Side-chain swaps in a minibinder against a RelE family toxin

The target is a type II toxin-antitoxin system RelE family toxin from Cyanophyceae.

Target sequence: MTYTLQIPKTVQKQLQKISEPFHGQIIENLQQLKNDPRFGNAIKLKGSEGYRLRVGNYRILYDINDTEETITLRRIAHRREVYRSP

Starting binder sequence: MSLKRIILTTKATKKEMEEGDDKEVLEYMSPKERKRFEKDVKEFLRRAKEVMKAIKNGEDFKEIKKLYRKMKKVYDRIMDALDKAEDKKLEALQ

Co-folded model of the target and the binder:
Amino acid sequence: MTYTLQIPKTVQKQLQKISEPFHGQIIENLQQLKNDPRFGNAIKLKGSEGYRLRVGNYRILYDINDTEETITLRRIAHRREVYRSP
Amino acid sequence: MSLKRIILTTKATKKEMEEGDDKEVLEYMSPKERKRFEKDVKEFLRRAKEVMKAIKNGEDFKEIKKLYRKMKKVYDRIMDALDKAEDKKLEALQ
Repeated sequence: MTYTLQIPKTVQKQLQKISEPFHGQIIENLQQLKNDPRFGNAIKLKGSEGYRLRVGNYRILYDINDTEETITLRRIAHRREVYRSP
Repeated sequence: MSLKRIILTTKATKKEMEEGDDKEVLEYMSPKERKRFEKDVKEFLRRAKEVMKAIKNGEDFKEIKKLYRKMKKVYDRIMDALDKAEDKKLEALQ
């Protein structure tokens, strides 16, 4: 079963700023997320809605909608920046 | 996995480990966790140099992959420790 991955324009810009090899690694993990939105290192966030996936020094914040079978990315950022207000 | 990917990843992760500033997150590790983290960082850097040396010396690709996997295992341990400490920091700030 494969979920639909929604990547808002703001998150697309965040991803574009990330250089190789980390950009490619993030893409690979996003493909895995589509097959299992709760795989591996994905953790449900405590104290807030959504999930966090770790890829090296980067964090992917996202929401799961099981009814629509969709994953919506909220933020991709370096771990030092990801929890700060926009 | 290609040799080019191994070279790029080894160089990039080594640079980030050398240049990283994790002082705030380290405050959320126990003394034991911090000591283990420091040992793992030294181990990772040693293994990253070993991977690059094997590539420079033209060693067999299977051997280079074996060294790379050992390096990556230490890297993942370091990232897991940082992740756990980040969670403690986030909980303390709530």

Nothing here is measured: all structures and all effects on binding are computed predictions.

Variant 1. With Met79Asp and Gln94Trp, the binder is predicted to bind far less tightly than the starting design, which serves as the reference. In the reference, binder Met79 in helix 4 packs against target Arg54, Gly56 and Asn57, while the C-terminal Gln94 only grazes target Lys46 and Gly47. The variant has no reliable pose. A short, charged side chain may be a poor replacement for methionine in a packed site, but the effects of the two swaps cannot be separated. Neither is kept.

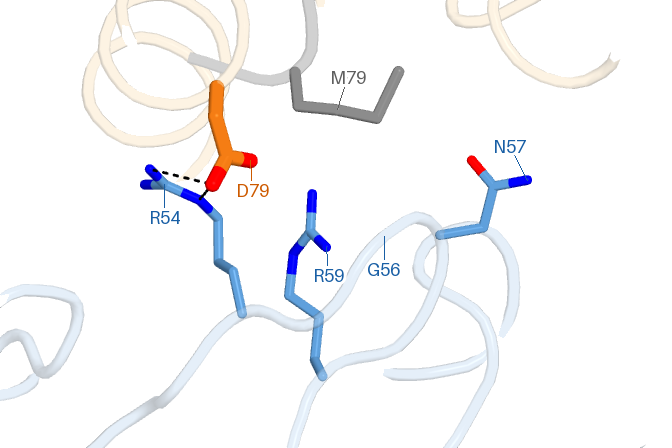
Met79Asp beside target Arg54, Gly56, Asn57 and Arg59, with the old side chain in gray, the new one in orange and target residues in blue. In every panel, a dashed line is a polar contact in that particular model; a bond that most other predictions lack is treated as absent in the text.

Variant 2. Following Asp87Gln, predicted affinity stays near that of the reference. Binder Asp87, in helix 4, forms a salt bridge with target Arg52, whereas the neutral glutamine finds no lasting partner. The bridge may be dispensable, although the binder also adopts a different pose, which could mask its loss. Asp87 is retained.

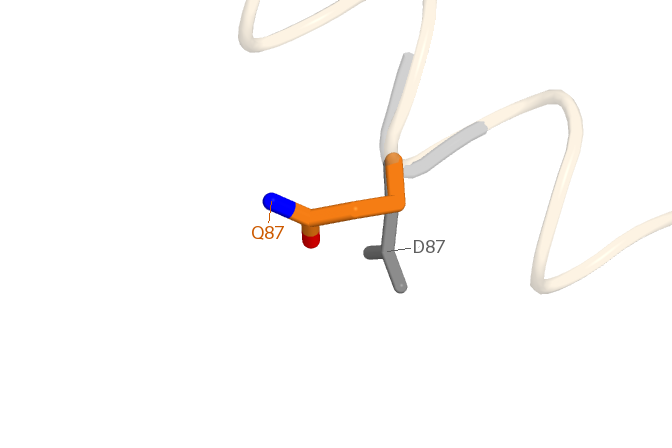
Asp87Gln, with the old binder laid onto the new pose and no target residue near enough to be drawn.

Variant 3. In terms of predicted binding, Met79Tyr is a step backward. The methionine's packing against target Arg54, Gly56 and Asn57 gives way to a complex that cannot be modelled with confidence. Since this swap is made alone, it shows that position 79 is sensitive, perhaps because a flexible chain fits where a rigid ring does not. Met79 stays.

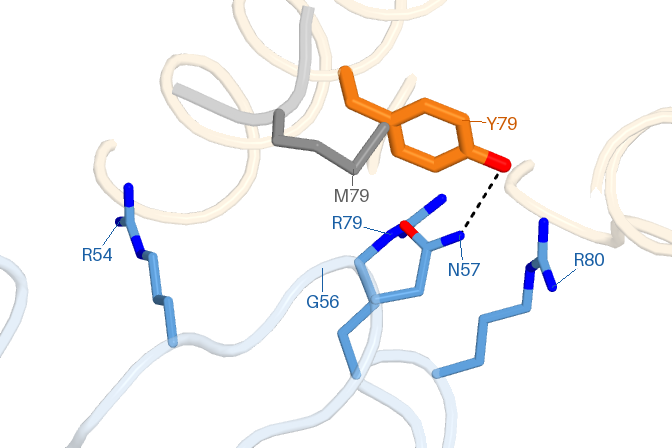
Met79Tyr with target Arg54, Gly56, Asn57, Arg79 and Arg80.

Variant 4. Leu82Glu is expected to weaken binding greatly. Binder Leu82, in helix 4, rests against target Arg79, and with glutamate in its place no dependable pose emerges. An acid might seem a natural partner for arginine, but arginine also offers an aliphatic stem and a flat face for packing. Nonpolar contact is probably what this position supplies, and the leucine is retained.

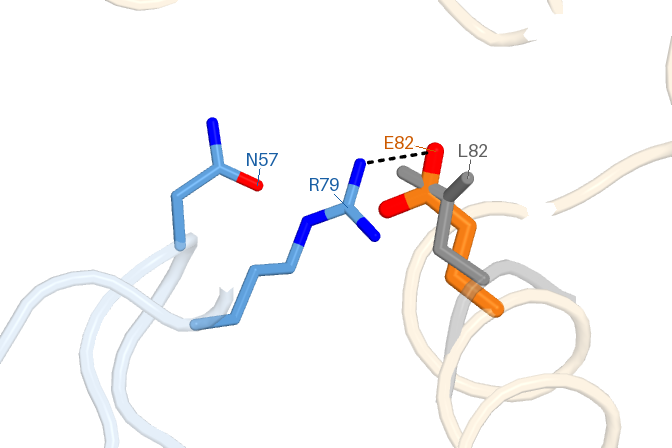
Leu82Glu with target Asn57 and Arg79.

Variant 5. With Leu8Met, computed affinity remains about where it was. Binder Leu8, in helix 1, only brushes target Pro21, while the longer methionine packs against both Glu20 and Pro21. The added contact brings no evident benefit, and the reference is unchanged.

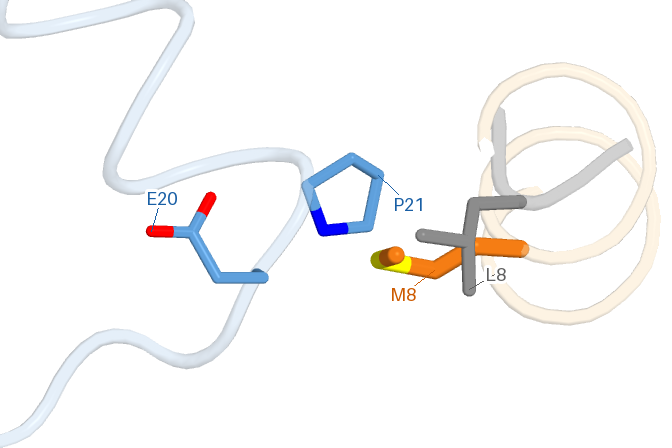
Leu8Met with target Glu20 and Pro21.

Variant 6. With Leu90Met, the modelled binder appears to hold the target about as tightly as before. Both side chains pack against target Tyr83 from the far end of helix 4, and binder Gln94 gains a hydrogen bond to the backbone of target Lys46. The tyrosine ring seems to accept either nonpolar partner. The swap is not adopted.

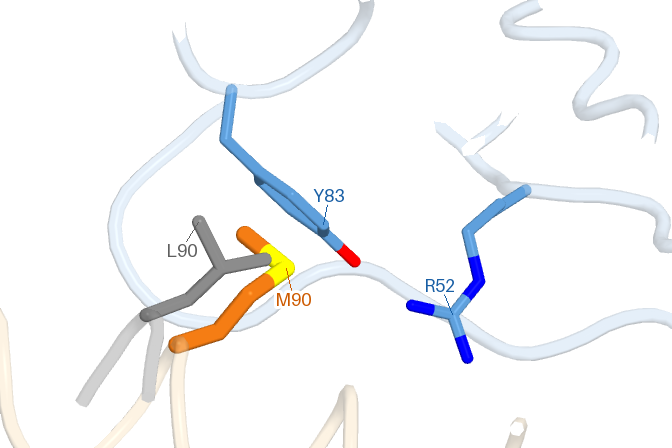
Leu90Met with target Arg52 and Tyr83.

Variant 7. Predicted affinity decreases following Glu16Leu. Binder Glu16, in helix 1, packs against target Phe22 and hydrogen-bonds to target Asn57. Leucine could in principle suit the aromatic ring, but it cannot make the hydrogen bond, and the variant's placement is uncertain. The polar tip of the glutamate therefore seems to matter, and Glu16 is kept.

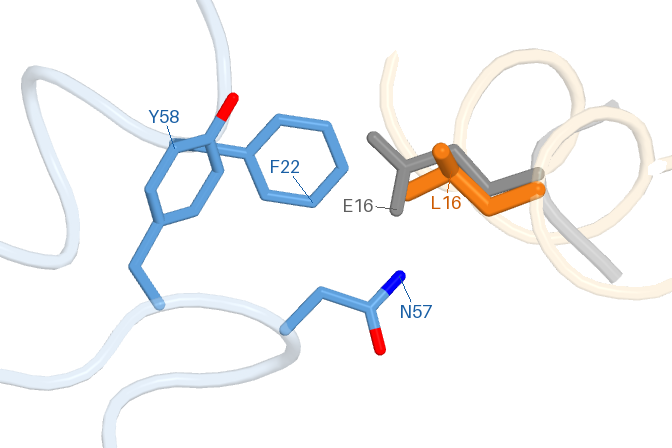
Glu16Leu with target Phe22, Asn57 and Tyr58.

Variant 8. For predicted binding, Arg5Lys is neither a gain nor a loss. Binder Arg5, in helix 1, forms a salt bridge with target Glu28. Lysine preserves the charge but makes no persistent contact, which suggests that this bridge contributes little. The reference keeps its arginine.

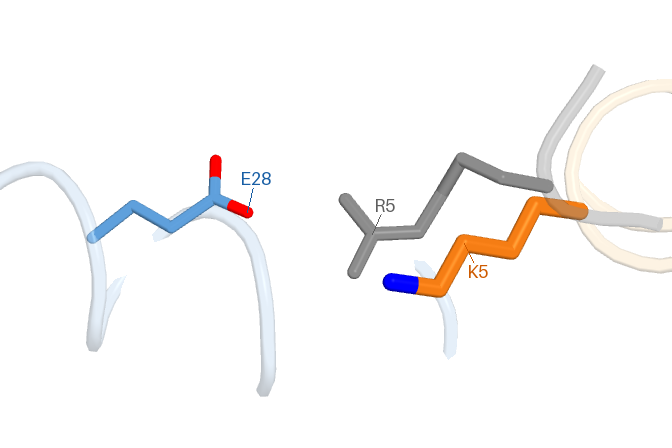
Arg5Lys with target Glu28.

Variant 9. Glu86Asp is predicted to strengthen binding. Binder Glu86, in helix 4, forms a salt bridge with target Arg59 and packs against target Arg79. Aspartate, one methylene shorter, pairs its charge with Arg79 instead. The gain plausibly reflects a better-placed carboxylate on a less flexible side chain. This variant becomes the reference.

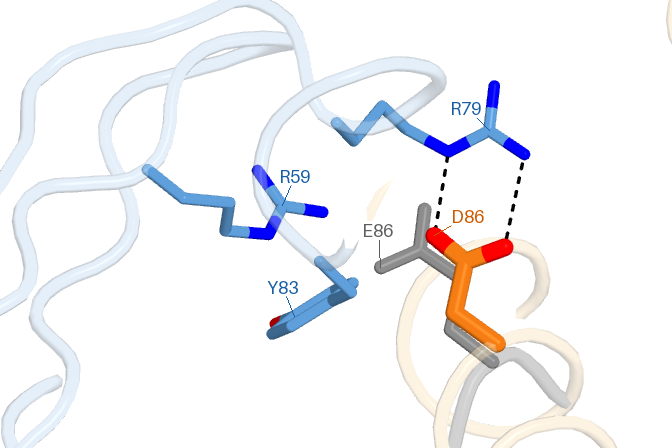
Glu86Asp with target Arg59, Arg79 and Tyr83.

Variant 10. With Leu90Glu, the expected affinity is essentially unmoved. Glutamate packs against target Tyr83 as leucine does, presumably through its methylene groups, and gains no charged partner. The contact thus seems not to require a wholly nonpolar residue. The swap is not carried forward.

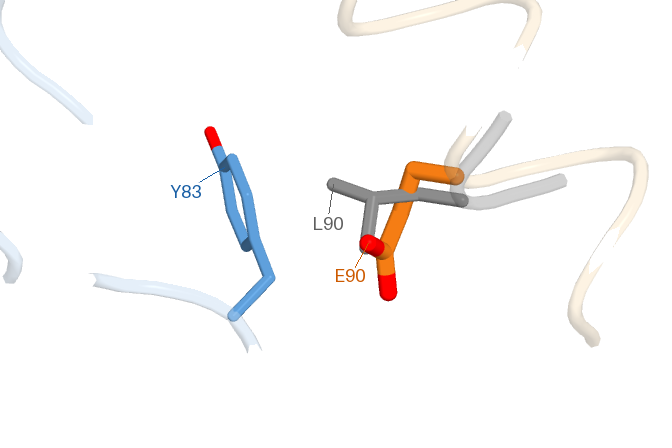
Leu90Glu with target Tyr83.

Variant 11. With Leu90Arg, the binder is predicted to bind far more tightly. Arginine maintains the packing on target Tyr83 and adds a salt bridge to target Glu49, despite lying near the like charge of target Arg52. Elsewhere, binder Thr9 gains a hydrogen bond to target Gln25, binder Met79 leaves target Gly56, and binder Asp83 loses its bridge to target Arg52 and its packing on Arg54. Leucine, methionine and glutamate all reach the tyrosine too, so the advantage probably comes from the long, positively charged side chain engaging the nearby target loop. The reference now carries Asp86 and Arg90.

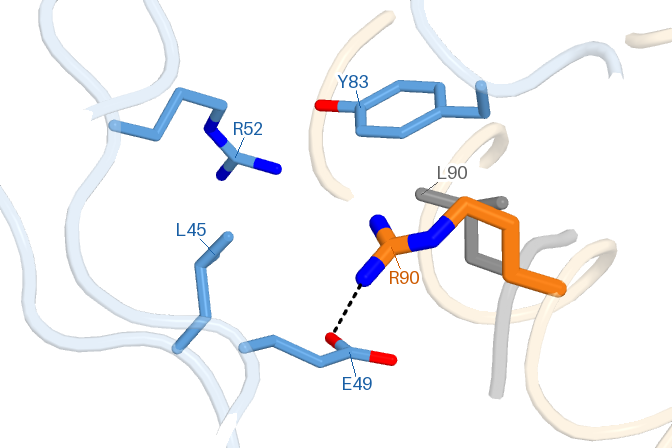
Leu90Arg with target Leu45, Glu49, Arg52 and Tyr83.

Variant 12. Following Glu16Phe and Tyr75Arg, computed affinity drops sharply. Binder Phe16 packs against target Asn57, His78 and Arg80, giving up the glutamate's hydrogen bond to Asn57 and its contact with target Phe22. In helix 4, binder Tyr75 packs on target Gly56, which the arginine scarcely reaches. Binder Asp21 and Asp22 engage target Arg80 more closely, but binder Ala12, Thr13 and Met79 lose their packing on target Pro21, Phe22 and Asn57, respectively. The result agrees with Glu16Leu in suggesting a polar requirement at position 16, though an arginine added to this basic surface may also be responsible. Both swaps are discarded.

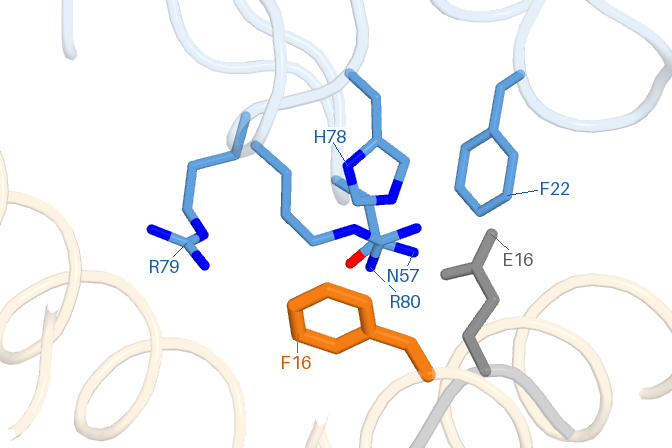
Glu16Phe with target Phe22, Asn57, His78, Arg79 and Arg80.

Variant 13. In terms of modelled binding, Leu82Phe with Asp86Gln improves on the reference. Binder Phe82 extends the leucine's packing from target Arg79 to Arg80 as well. Binder Gln86 exchanges the aspartate's salt bridge for a hydrogen bond to the backbone of target Arg79 and packing on target Tyr83. Binder Glu16 also shifts, dropping its contact with target Phe22 and its hydrogen bond to Asn57; it now packs on Asn57 and His78 and hydrogen-bonds to His78. Binder Ala12 loses contact with target Pro21. A closer fit to the target's Arg79 loop may explain the gain, but neither swap can be credited alone. Both join Arg90 in the new reference.

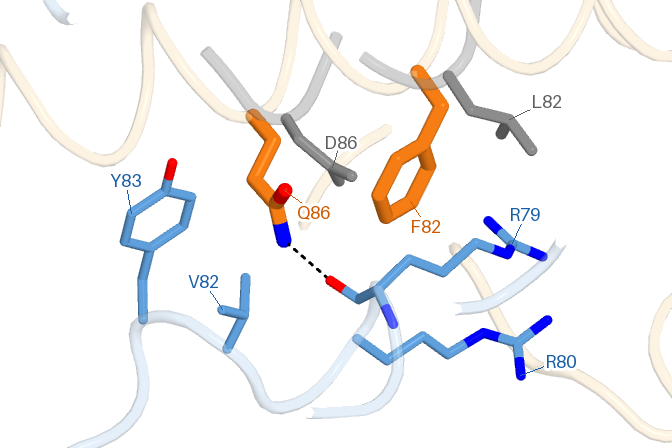
Leu82Phe and Asp86Gln with target Arg79, Arg80, Val82 and Tyr83.

Variant 14. Gln86Glu with Asp87Lys is expected to weaken binding severely. Binder Glu86 lacks the amide that can donate a hydrogen bond to the backbone of target Arg79, and binder Lys87 puts a positive charge where aspartate paired with target Arg52. No trustworthy pose results. Either change could be responsible, and the earlier tolerance of neutral Gln87 need not extend to a reversed charge. Neither swap is kept.

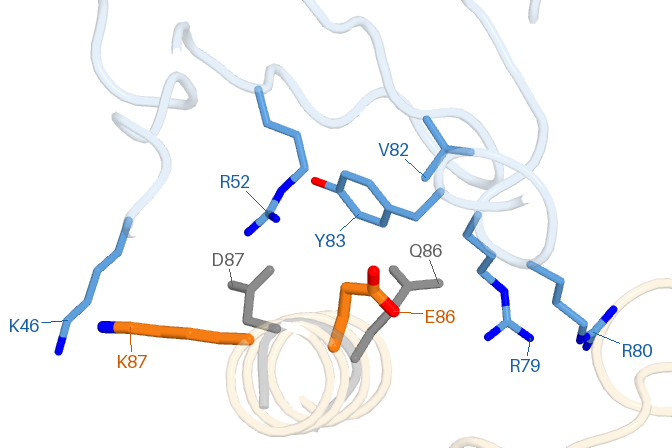
Gln86Glu and Asp87Lys, laid onto the earlier design's pose, with target Lys46, Arg52, Arg79, Arg80, Val82 and Tyr83.

Variant 15. With Phe82Met, predicted affinity falls. Methionine still packs on target Arg79 but no longer on Arg80. Binder Glu24 loses its salt bridge to target Arg84, and binder Tyr75 and Gln86 lose hydrogen bonds to the backbones of target Gly56 and Arg79, respectively. This isolated swap supports a role for the ring, whose broad face may steady both arginines and the surrounding interface. Phe82 stays.

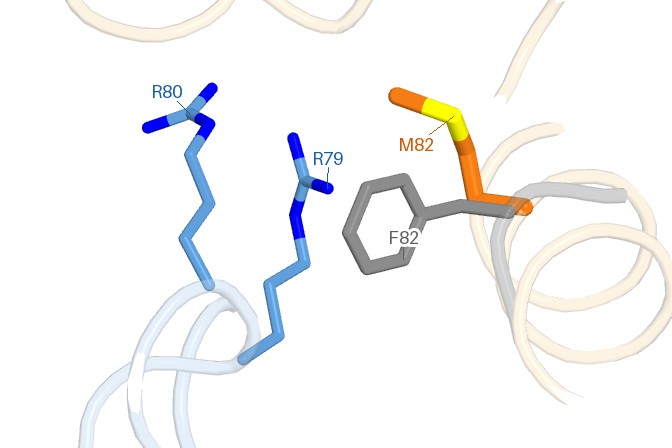
Phe82Met with target Arg79 and Arg80.

Variant 16. With Gln86Tyr, the binder is modelled as binding much less tightly. Tyrosine packs against target Arg80 and Tyr83 but forfeits the hydrogen bond to the backbone of target Arg79. The bridge from binder Glu24 to target Arg84 also disappears, as do hydrogen bonds from binder Tyr75 and Arg90 to the backbones of target Gly56 and Lys46. The ring is probably too bulky for a site that accommodates aspartate or glutamine, and Gln86 is retained.

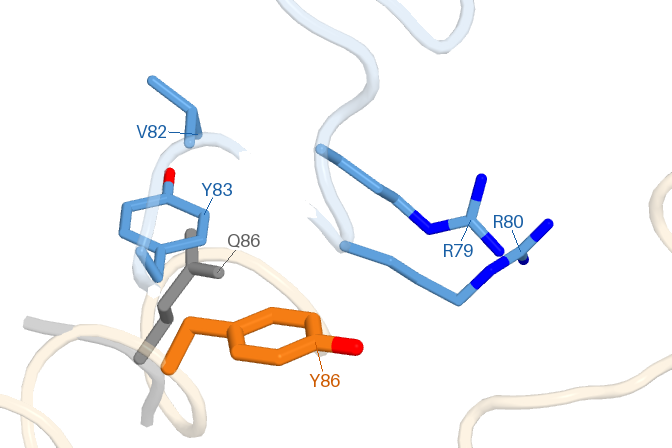
Gln86Tyr with target Arg79, Arg80, Val82 and Tyr83.

The best design overall is variant 13, which differs from the start by Leu82Phe, Glu86Gln and Leu90Arg. Its interface is modelled with confidence, and its predicted binding is far stronger than that of the starting design.

Final binder sequence: MSLKRIILTTKATKKEMEEGDDKEVLEYMSPKERKRFEKDVKEFLRRAKEVMKAIKNGEDFKEIKKLYRKMKKVYDRIMDAFDKAQDKKREALQ

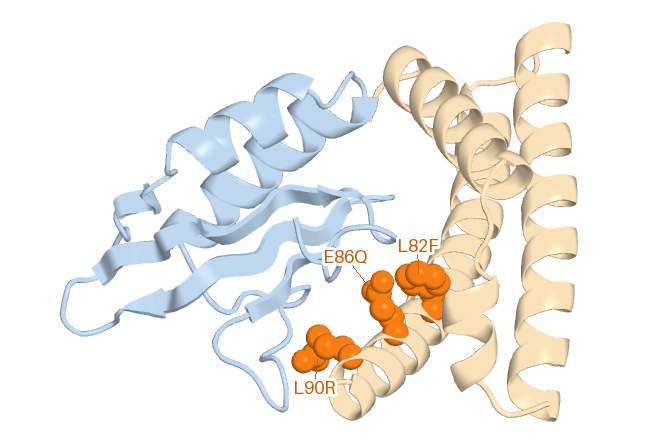
The whole final complex, with the target in pale blue, the binder in pale orange and the side chains that differ from the start as orange spheres.

Against this arginine-rich surface, the predictions favor a binder whose helix 4 combines packing with well-placed polar groups. Position 79 is best left as a flexible methionine against target Arg54 and Arg79, and position 82 favors an aromatic ring against target Arg79 and Arg80. Position 86 suits a modestly sized polar residue that engages target Arg79, such as glutamine when paired with Phe82. Position 90 favors arginine, which in the final model packs on target Tyr83 and hydrogen-bonds to Ser48 and the Lys46 backbone, without the earlier bridge to Glu49. In helix 1, position 16 favors glutamate, which ends up reaching target His78, Arg79 and Arg80. Binder Asp22, Glu24, Asp80, Asp83 and Asp87 supply further salt bridges, although only Asp87 is varied, while positions 5 and 8 tolerate conservative swaps.

The predictions argue against glutamate at binder position 82, tyrosine at 79 or 86, and a nonpolar residue at 16. Aspartate at 79, arginine at 75 and lysine at 87 are also suspect, but each appears only alongside another swap. Above all, the predictions do not favor adding acids simply because the target is basic, since some of its arginines appear to serve best as surfaces to pack against.